The target is a PadR family transcriptional regulator from Stappiaceae: MKDGVASSDSIQVQLKKGALELCVLAMLSRKESYAYEISSALAEAVGIGESTIYPLMRRMQKEGLVKSRLVESSNGPSRKYYTLTHAGRQRLEQQTRDWRAFMTSVNHILGDSR

The starting binder is a nanobody: EVQLVESGGGLVQAGDSLRLSCTASGRTRSTLAVAWFRQAPGKEREFVSVIDVVDGDTDYADSVRGRFSISADSAKNTVYLQMNSLKPEDTAVYYCAVSREYDYDTVPYPEEYEHWGQGTQVTVSS

Folding the sequences together gives this model.
Amino acid sequence: MKDGVASSDSIQVQLKKGALELCVLAMLSRKESYAYEISSALAEAVGIGESTIYPLMRRMQKEGLVKSRLVESSNGPSRKYYTLTHAGRQRLEQQTRDWRAFMTSVNHILGDSR
Amino acid sequence: EVQLVESGGGLVQAGDSLRLSCTASGRTRSTLAVAWFRQAPGKEREFVSVIDVVDGDTDYADSVRGRFSISADSAKNTVYLQMNSLKPEDTAVYYCAVSREYDYDTVPYPEEYEHWGQGTQVTVSS
């Protein structure tokens, strides 16, 4: 049975997952990237590991938010290179608005001991 | 250059199963998407299924979802289409095709595929 109590790390991961798609969309809107570059940046910025980012990239491809191309490497296996689709850009705009509205609401509830 | 050879077609009865194979040779290092299409007499080629051979993710046309299963054996450079619960409307020439790109919105379209096999006939009698 999965207990109803999660570790501190598990809770932290669940909270961060809610914004990960938005972060990936934002990064790809600025620069097309390999998955390892996205993973490295998000590990540094928000502490999310590769085991979370790679499944997210697969899901986003399945949803049509990103497209990929296989690029040959002289020094190892071919790697997937991701670019943002038009649908991905639309999702970024929608999610940015939704996130900002949510953050405002949550900060209002949390920020004043009113 | 990539060359593709389909095999496994034949004549079967409705309700039967059949497994098709698509074996790739030549320059396969940039192959990302492998798809099956089919063409019935007098009709245009229609999308059946696709696999991202790097991640293993799959997709299917609605008409075959739940009955067909696509898989890959990268060691053999081979993609399989397992076709269960076959119906007479599945009768067609089945083609495999490959692309270096994967875009969810365009993978159902034949124009996205760079190389094609010669096709294998599947006939399903009532």

The site spans the target's helical R58 to E63, strand residues V66 to L70 and K80, and nearby loops. The binder's CDR1 lies around L70 and E72, CDR2 faces R58, Q61 and K80, and CDR3 runs along the strand. Numbering is sequential along each chain. All structures and binding changes here come from computation, not experiment. Each step makes substitutions in the parent sequence, the best binder so far.

What does R100T+D105N do in CDR3?

Prediction: Binding is improved. T100 gives up arginine's contact with target R69 but keeps the backbone hydrogen bond to L70. N105 gains a hydrogen bond to the target's G64 backbone, where aspartate had no steady contact. That bond could help, as could removing a positive charge beside R69. Both substitutions enter the parent sequence.

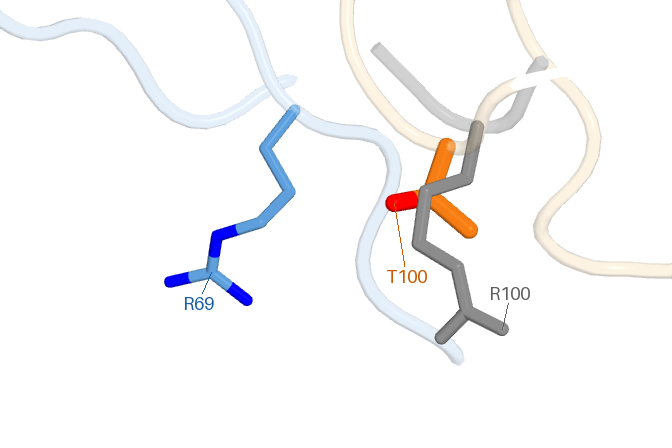
R100T beside target R69, with the old side chain gray, the new one orange and target residues blue. In every panel, a dashed line is a polar contact in that particular model; some don't hold up in repeat predictions, and the text doesn't count them.

How does T31V+Y104H, in CDR1 and CDR3, compare?

Prediction: Computed binding goes up. V31, like threonine, only grazes target L70. H104 keeps tyrosine's contacts with target K62 and G64 and adds a hydrogen bond to the K62 backbone, while binder E101 gains a salt bridge to K67. These polar contacts may explain the gain, and both substitutions are carried forward.

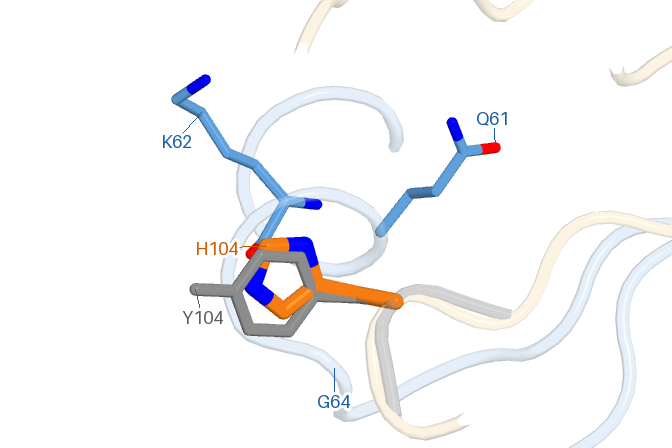
Y104H with target Q61, K62 and G64.

What follows from D55H+N105G, in CDR2 and CDR3?

Prediction: The binder is far less likely to bind, and the model cannot place it reliably. In the parent sequence, D55 rests against target R58 and forms a salt bridge with K80, while N105 bonds to G64. Histidine lacks the negative charge and glycine the side chain, so either loss could matter. The pair is dropped.

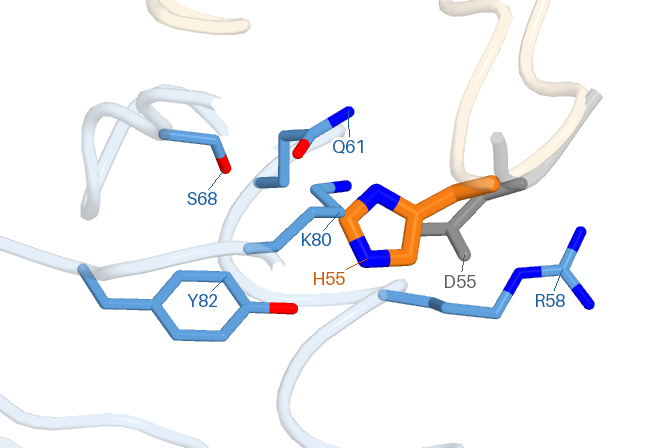
D55H overlaid on the parent pose, near target R58, Q61 and K80.

What about T100S+Y102R in CDR3?

Prediction: The effect is strongly negative. Both positions keep their backbone bonds to the target strand, and R102 touches Q61 as tyrosine did, but binder E101 loses its salt bridge to K67. A new positive charge may be unwelcome on this basic surface. The parent sequence stays.

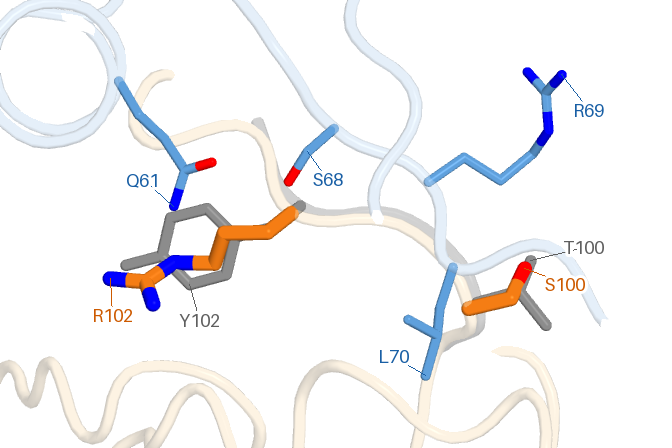
T100S+Y102R with target Q61, S68, R69 and L70.

How does L32K+D57E fare in CDR1 and CDR2?

Prediction: Binding is greatly reduced, with no dependable pose. L32 normally nestles against target S68, R69, L70 and K80, where lysine would put a positive charge among others. E57 retains the charge with which D57 pairs with target R58, but reaches farther. Neither is kept.

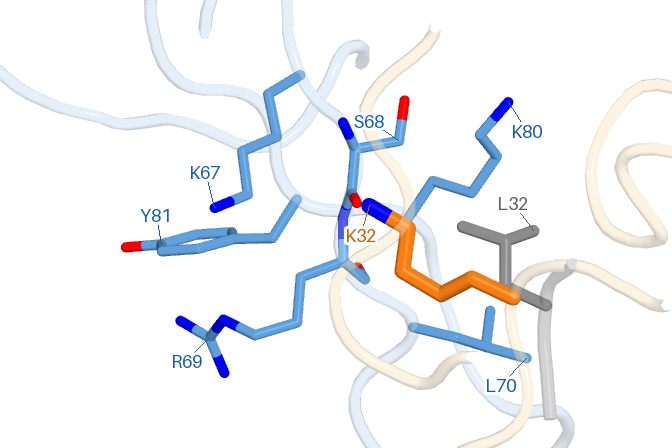
L32K overlaid on the parent pose, near target S68, R69, L70 and K80.

What is the effect of D55Q+D103R, in CDR2 and CDR3?

Prediction: Computed binding falls sharply, and the pose becomes uncertain. Glutamine cannot form D55's salt bridge with target K80, and arginine reverses the charge at a position touching target K67. Both plausibly spoil the charge match, and the pair is discarded.

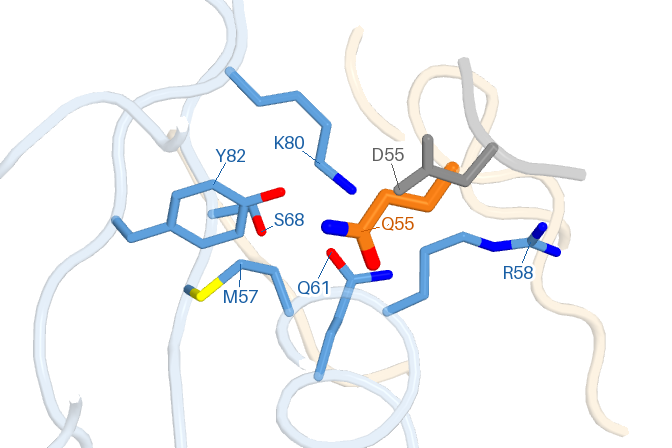
D55Q overlaid on the parent pose, near target R58, Q61 and K80.

And V54A+T100D, in the same loops?

Prediction: Binding is much weaker. Valine sits against target L70 and K80, whereas the smaller alanine only brushes K80. D100 keeps the backbone bond to L70 but gains no salt bridge to nearby R69, and binder E101 loses its bridge to K67. Adding an acid evidently does not guarantee a gain, and the parent sequence stands.

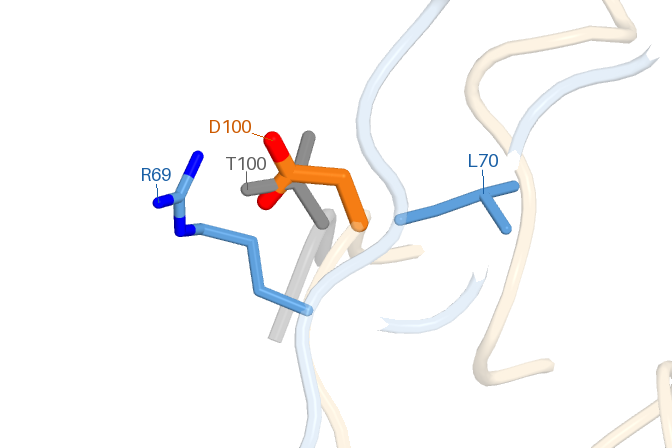
T100D with target R69 and L70.

Where does L32I+D55L, in CDR1 and CDR2, lead?

Prediction: The effect is large and negative. I32 keeps target S68 and K80 but loses R69 and L70, suggesting that shape matters as well as hydrophobicity. L55 touches target Y54, R58 and K80 but forfeits the salt bridge. Both are left behind.

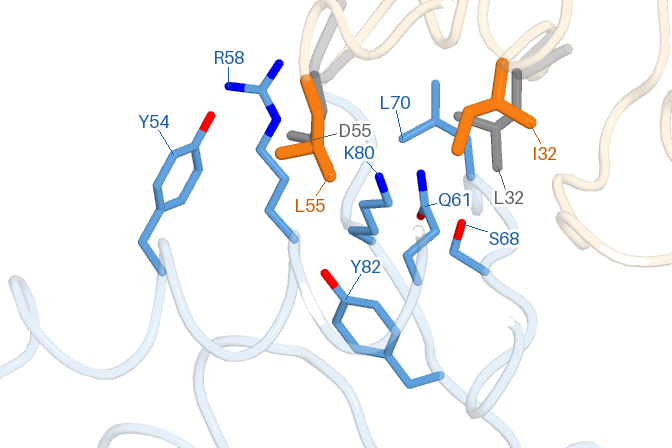
L32I+D55L with target Y54, R58, S68, L70 and K80.

What happens with V31W+D57Y, also in CDR1 and CDR2?

Prediction: The binder is much less likely to bind, and no trustworthy pose emerges. Tryptophan adds bulk where valine just reaches target L70, and tyrosine removes the charge paired with target R58. Crowding or the lost salt bridge could be responsible. Neither substitution is retained.

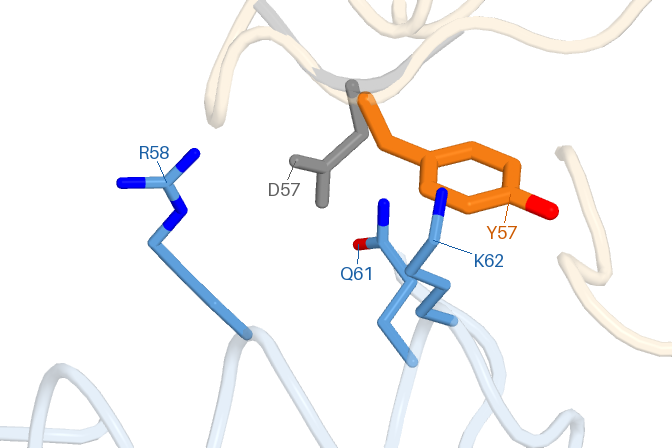
D57Y overlaid on the parent pose, near target R58, Q61 and K62.

What does D57E+D103E do in CDR2 and CDR3?

Prediction: Binding is essentially unchanged. E57 trades the salt bridge with target R58 for a hydrogen bond to Q61 and contact with K62. E103 keeps target K67 and reaches T85, while binder N105 loses its bond to G64. Gains and losses appear to cancel, so the parent sequence stays. D57E's tolerance here points to L32K as the likelier problem in their earlier pairing.

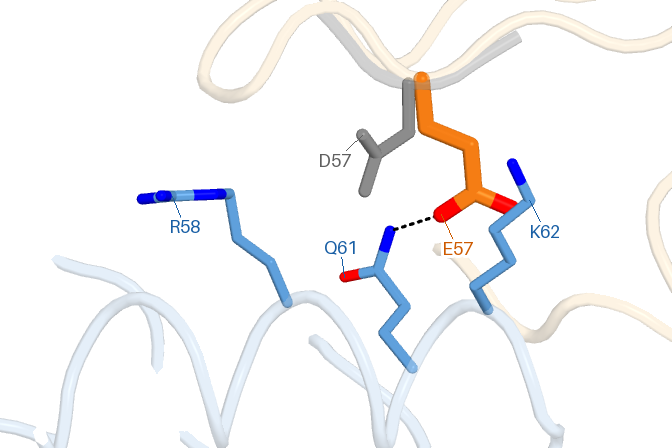
D57E with target R58, Q61 and K62.

How does D103W+H104W fare in CDR3?

Prediction: Computed binding drops steeply, leaving the binder's placement unresolved. The acid beside target K67 disappears, along with the histidine that contacts K62 and G64. Adjacent tryptophans may be too bulky for this polar patch, and they are not adopted.

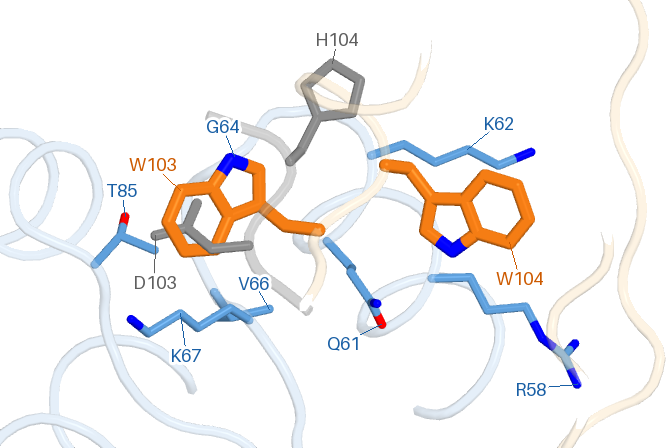
D103W+H104W overlaid on the parent pose, near target K62, G64, K67 and T85.

What comes of T58P+P108S, in CDR2 and CDR3?

Prediction: Binding is strengthened. Binder T58 only skims target K62, and P58, P108 and S108 have no steady target contact. Binder D57 gains contact with target R58, while H104 loses its hydrogen bond to K62. The contacts do not clearly explain the gain, which may reflect altered loop shape or flexibility. Both substitutions join the parent sequence.

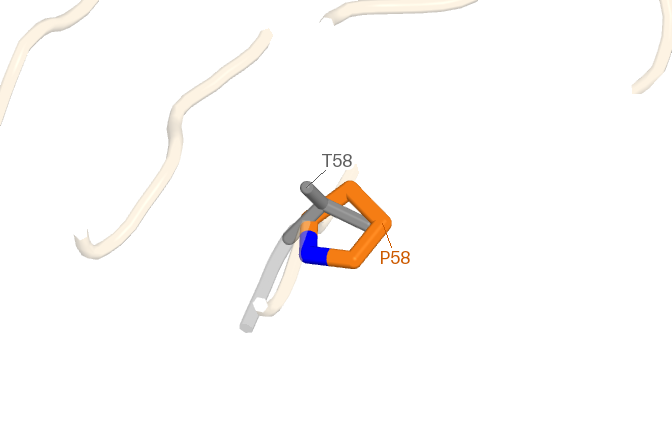
T58P, with no target residue close enough to be drawn.

What about R27H+D52V, in CDR1 and CDR2?

Prediction: Binding is reduced. H27 replaces the salt bridge to target E72 with a hydrogen bond and close contact. V52 loses aspartate's salt bridge to target K80 and its hydrogen bond to Q61. Binder D55 picks up a bond to Q61, apparently too little compensation, and the pair is dropped.

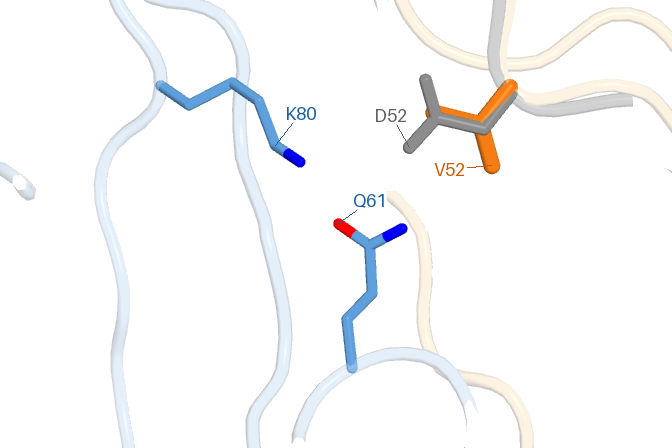
D52V with target Q61 and K80.

How does Y102F+N105V compare in CDR3?

Prediction: The effect is strongly negative. F102 preserves the contact with target Q61 and the backbone bond to S68, whereas V105 cannot make asparagine's hydrogen bond to G64. That is the more visible loss, though tyrosine's missing hydroxyl may also count. The parent sequence is retained.

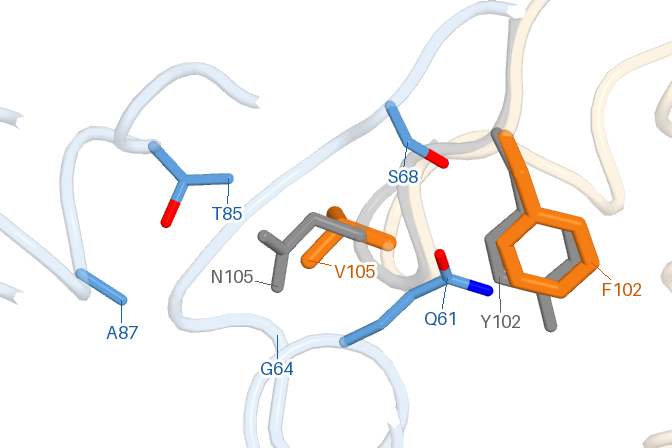
Y102F+N105V with target Q61, G64 and S68.

What does S30R+E101Q do in CDR1 and CDR3?

Prediction: Computed binding holds about level. Where serine makes only glancing contacts, R30 bonds to the target's L70 backbone and lies against E72. Q101 keeps target R69 but loses K67 and its salt bridge. One substitution may offset the other, and neither is carried forward.

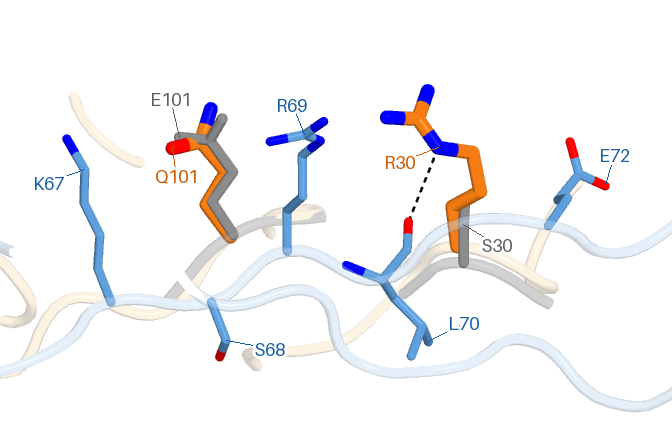
S30R+E101Q with target K67, R69, L70 and E72.

And D55W+Y102V, in CDR2 and CDR3?

Prediction: Computed binding goes down. W55 rests against target R58 and K80 and keeps the backbone bond to R58, but has no salt bridge. V102 retains tyrosine's contacts with target Q61 and S68. The lost charge is a plausible cause, although the lost ring may contribute. The parent sequence stays.

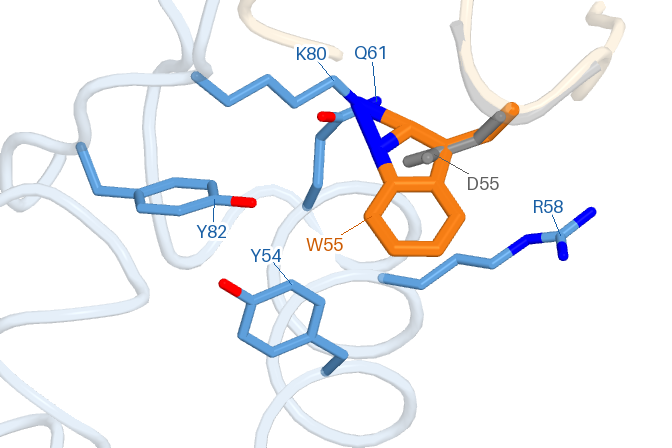
D55W with target Y54, R58, Q61 and K80.

What follows from L32Q+D103L, in CDR1 and CDR3?

Prediction: The binder is far less likely to bind, with no convincing placement. Glutamine brings a polar group into leucine's seat beside target L70, and L103 removes the acid next to target K67. Either mismatch could explain the result, and both are discarded.

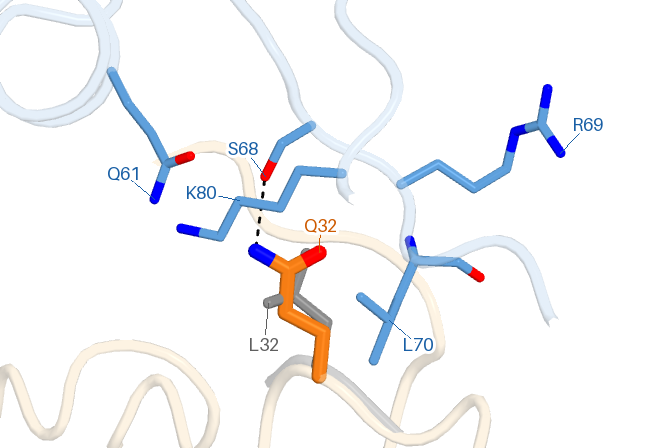
L32Q overlaid on the parent pose, near target S68, R69, L70 and K80.

The best design overall carries T31V+T58P+R100T+Y104H+D105N+P108S, has a confidently modelled interface, and is predicted to bind far better than the start: EVQLVESGGGLVQAGDSLRLSCTASGRTRSVLAVAWFRQAPGKEREFVSVIDVVDGDPDYADSVRGRFSISADSAKNTVYLQMNSLKPEDTAVYYCAVSTEYDHNTVSYPEEYEHWGQGTQVTVSS

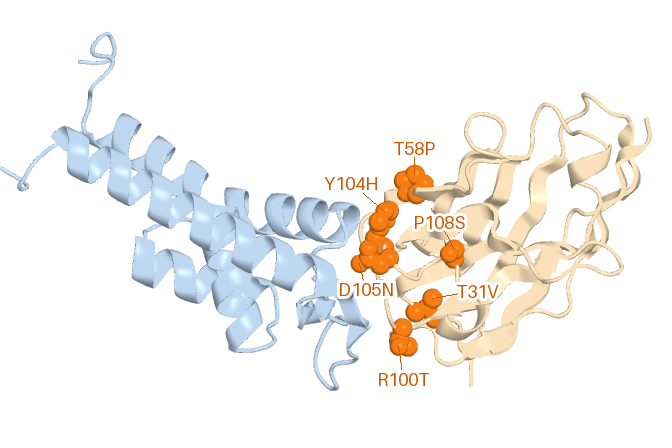
The final complex, with the target pale blue, the binder pale orange and the substituted side chains as orange spheres.

The predictions favor a binder that meets this largely basic site with well-placed acids: D52 and D55 for target K80, D57 for R58, and E101 and D103 beside K67. Glutamate is tolerated at 57 and 103 together. At the target's acidic E72, the binder offers R27 and R29, the latter also bonding to the adjoining loop's backbone. L32 and V54 supply compact hydrophobic contact around target L70 and K80.

In CDR3, the favored T100 and Y102 form backbone bonds to the target strand, though those bonds also persist in poorer variants. H104 and N105 provide modestly sized polar side chains by target G64, and P58 with S108 appears to help indirectly.

The predictions argue against replacing L32 or D55, removing the acids at 52, 57 or 103, putting a hydrophobe or glycine at 105, and adding positive charge or tryptophan at 102 to 104. Because every substitution comes paired with another, these preferences for individual positions remain inferences.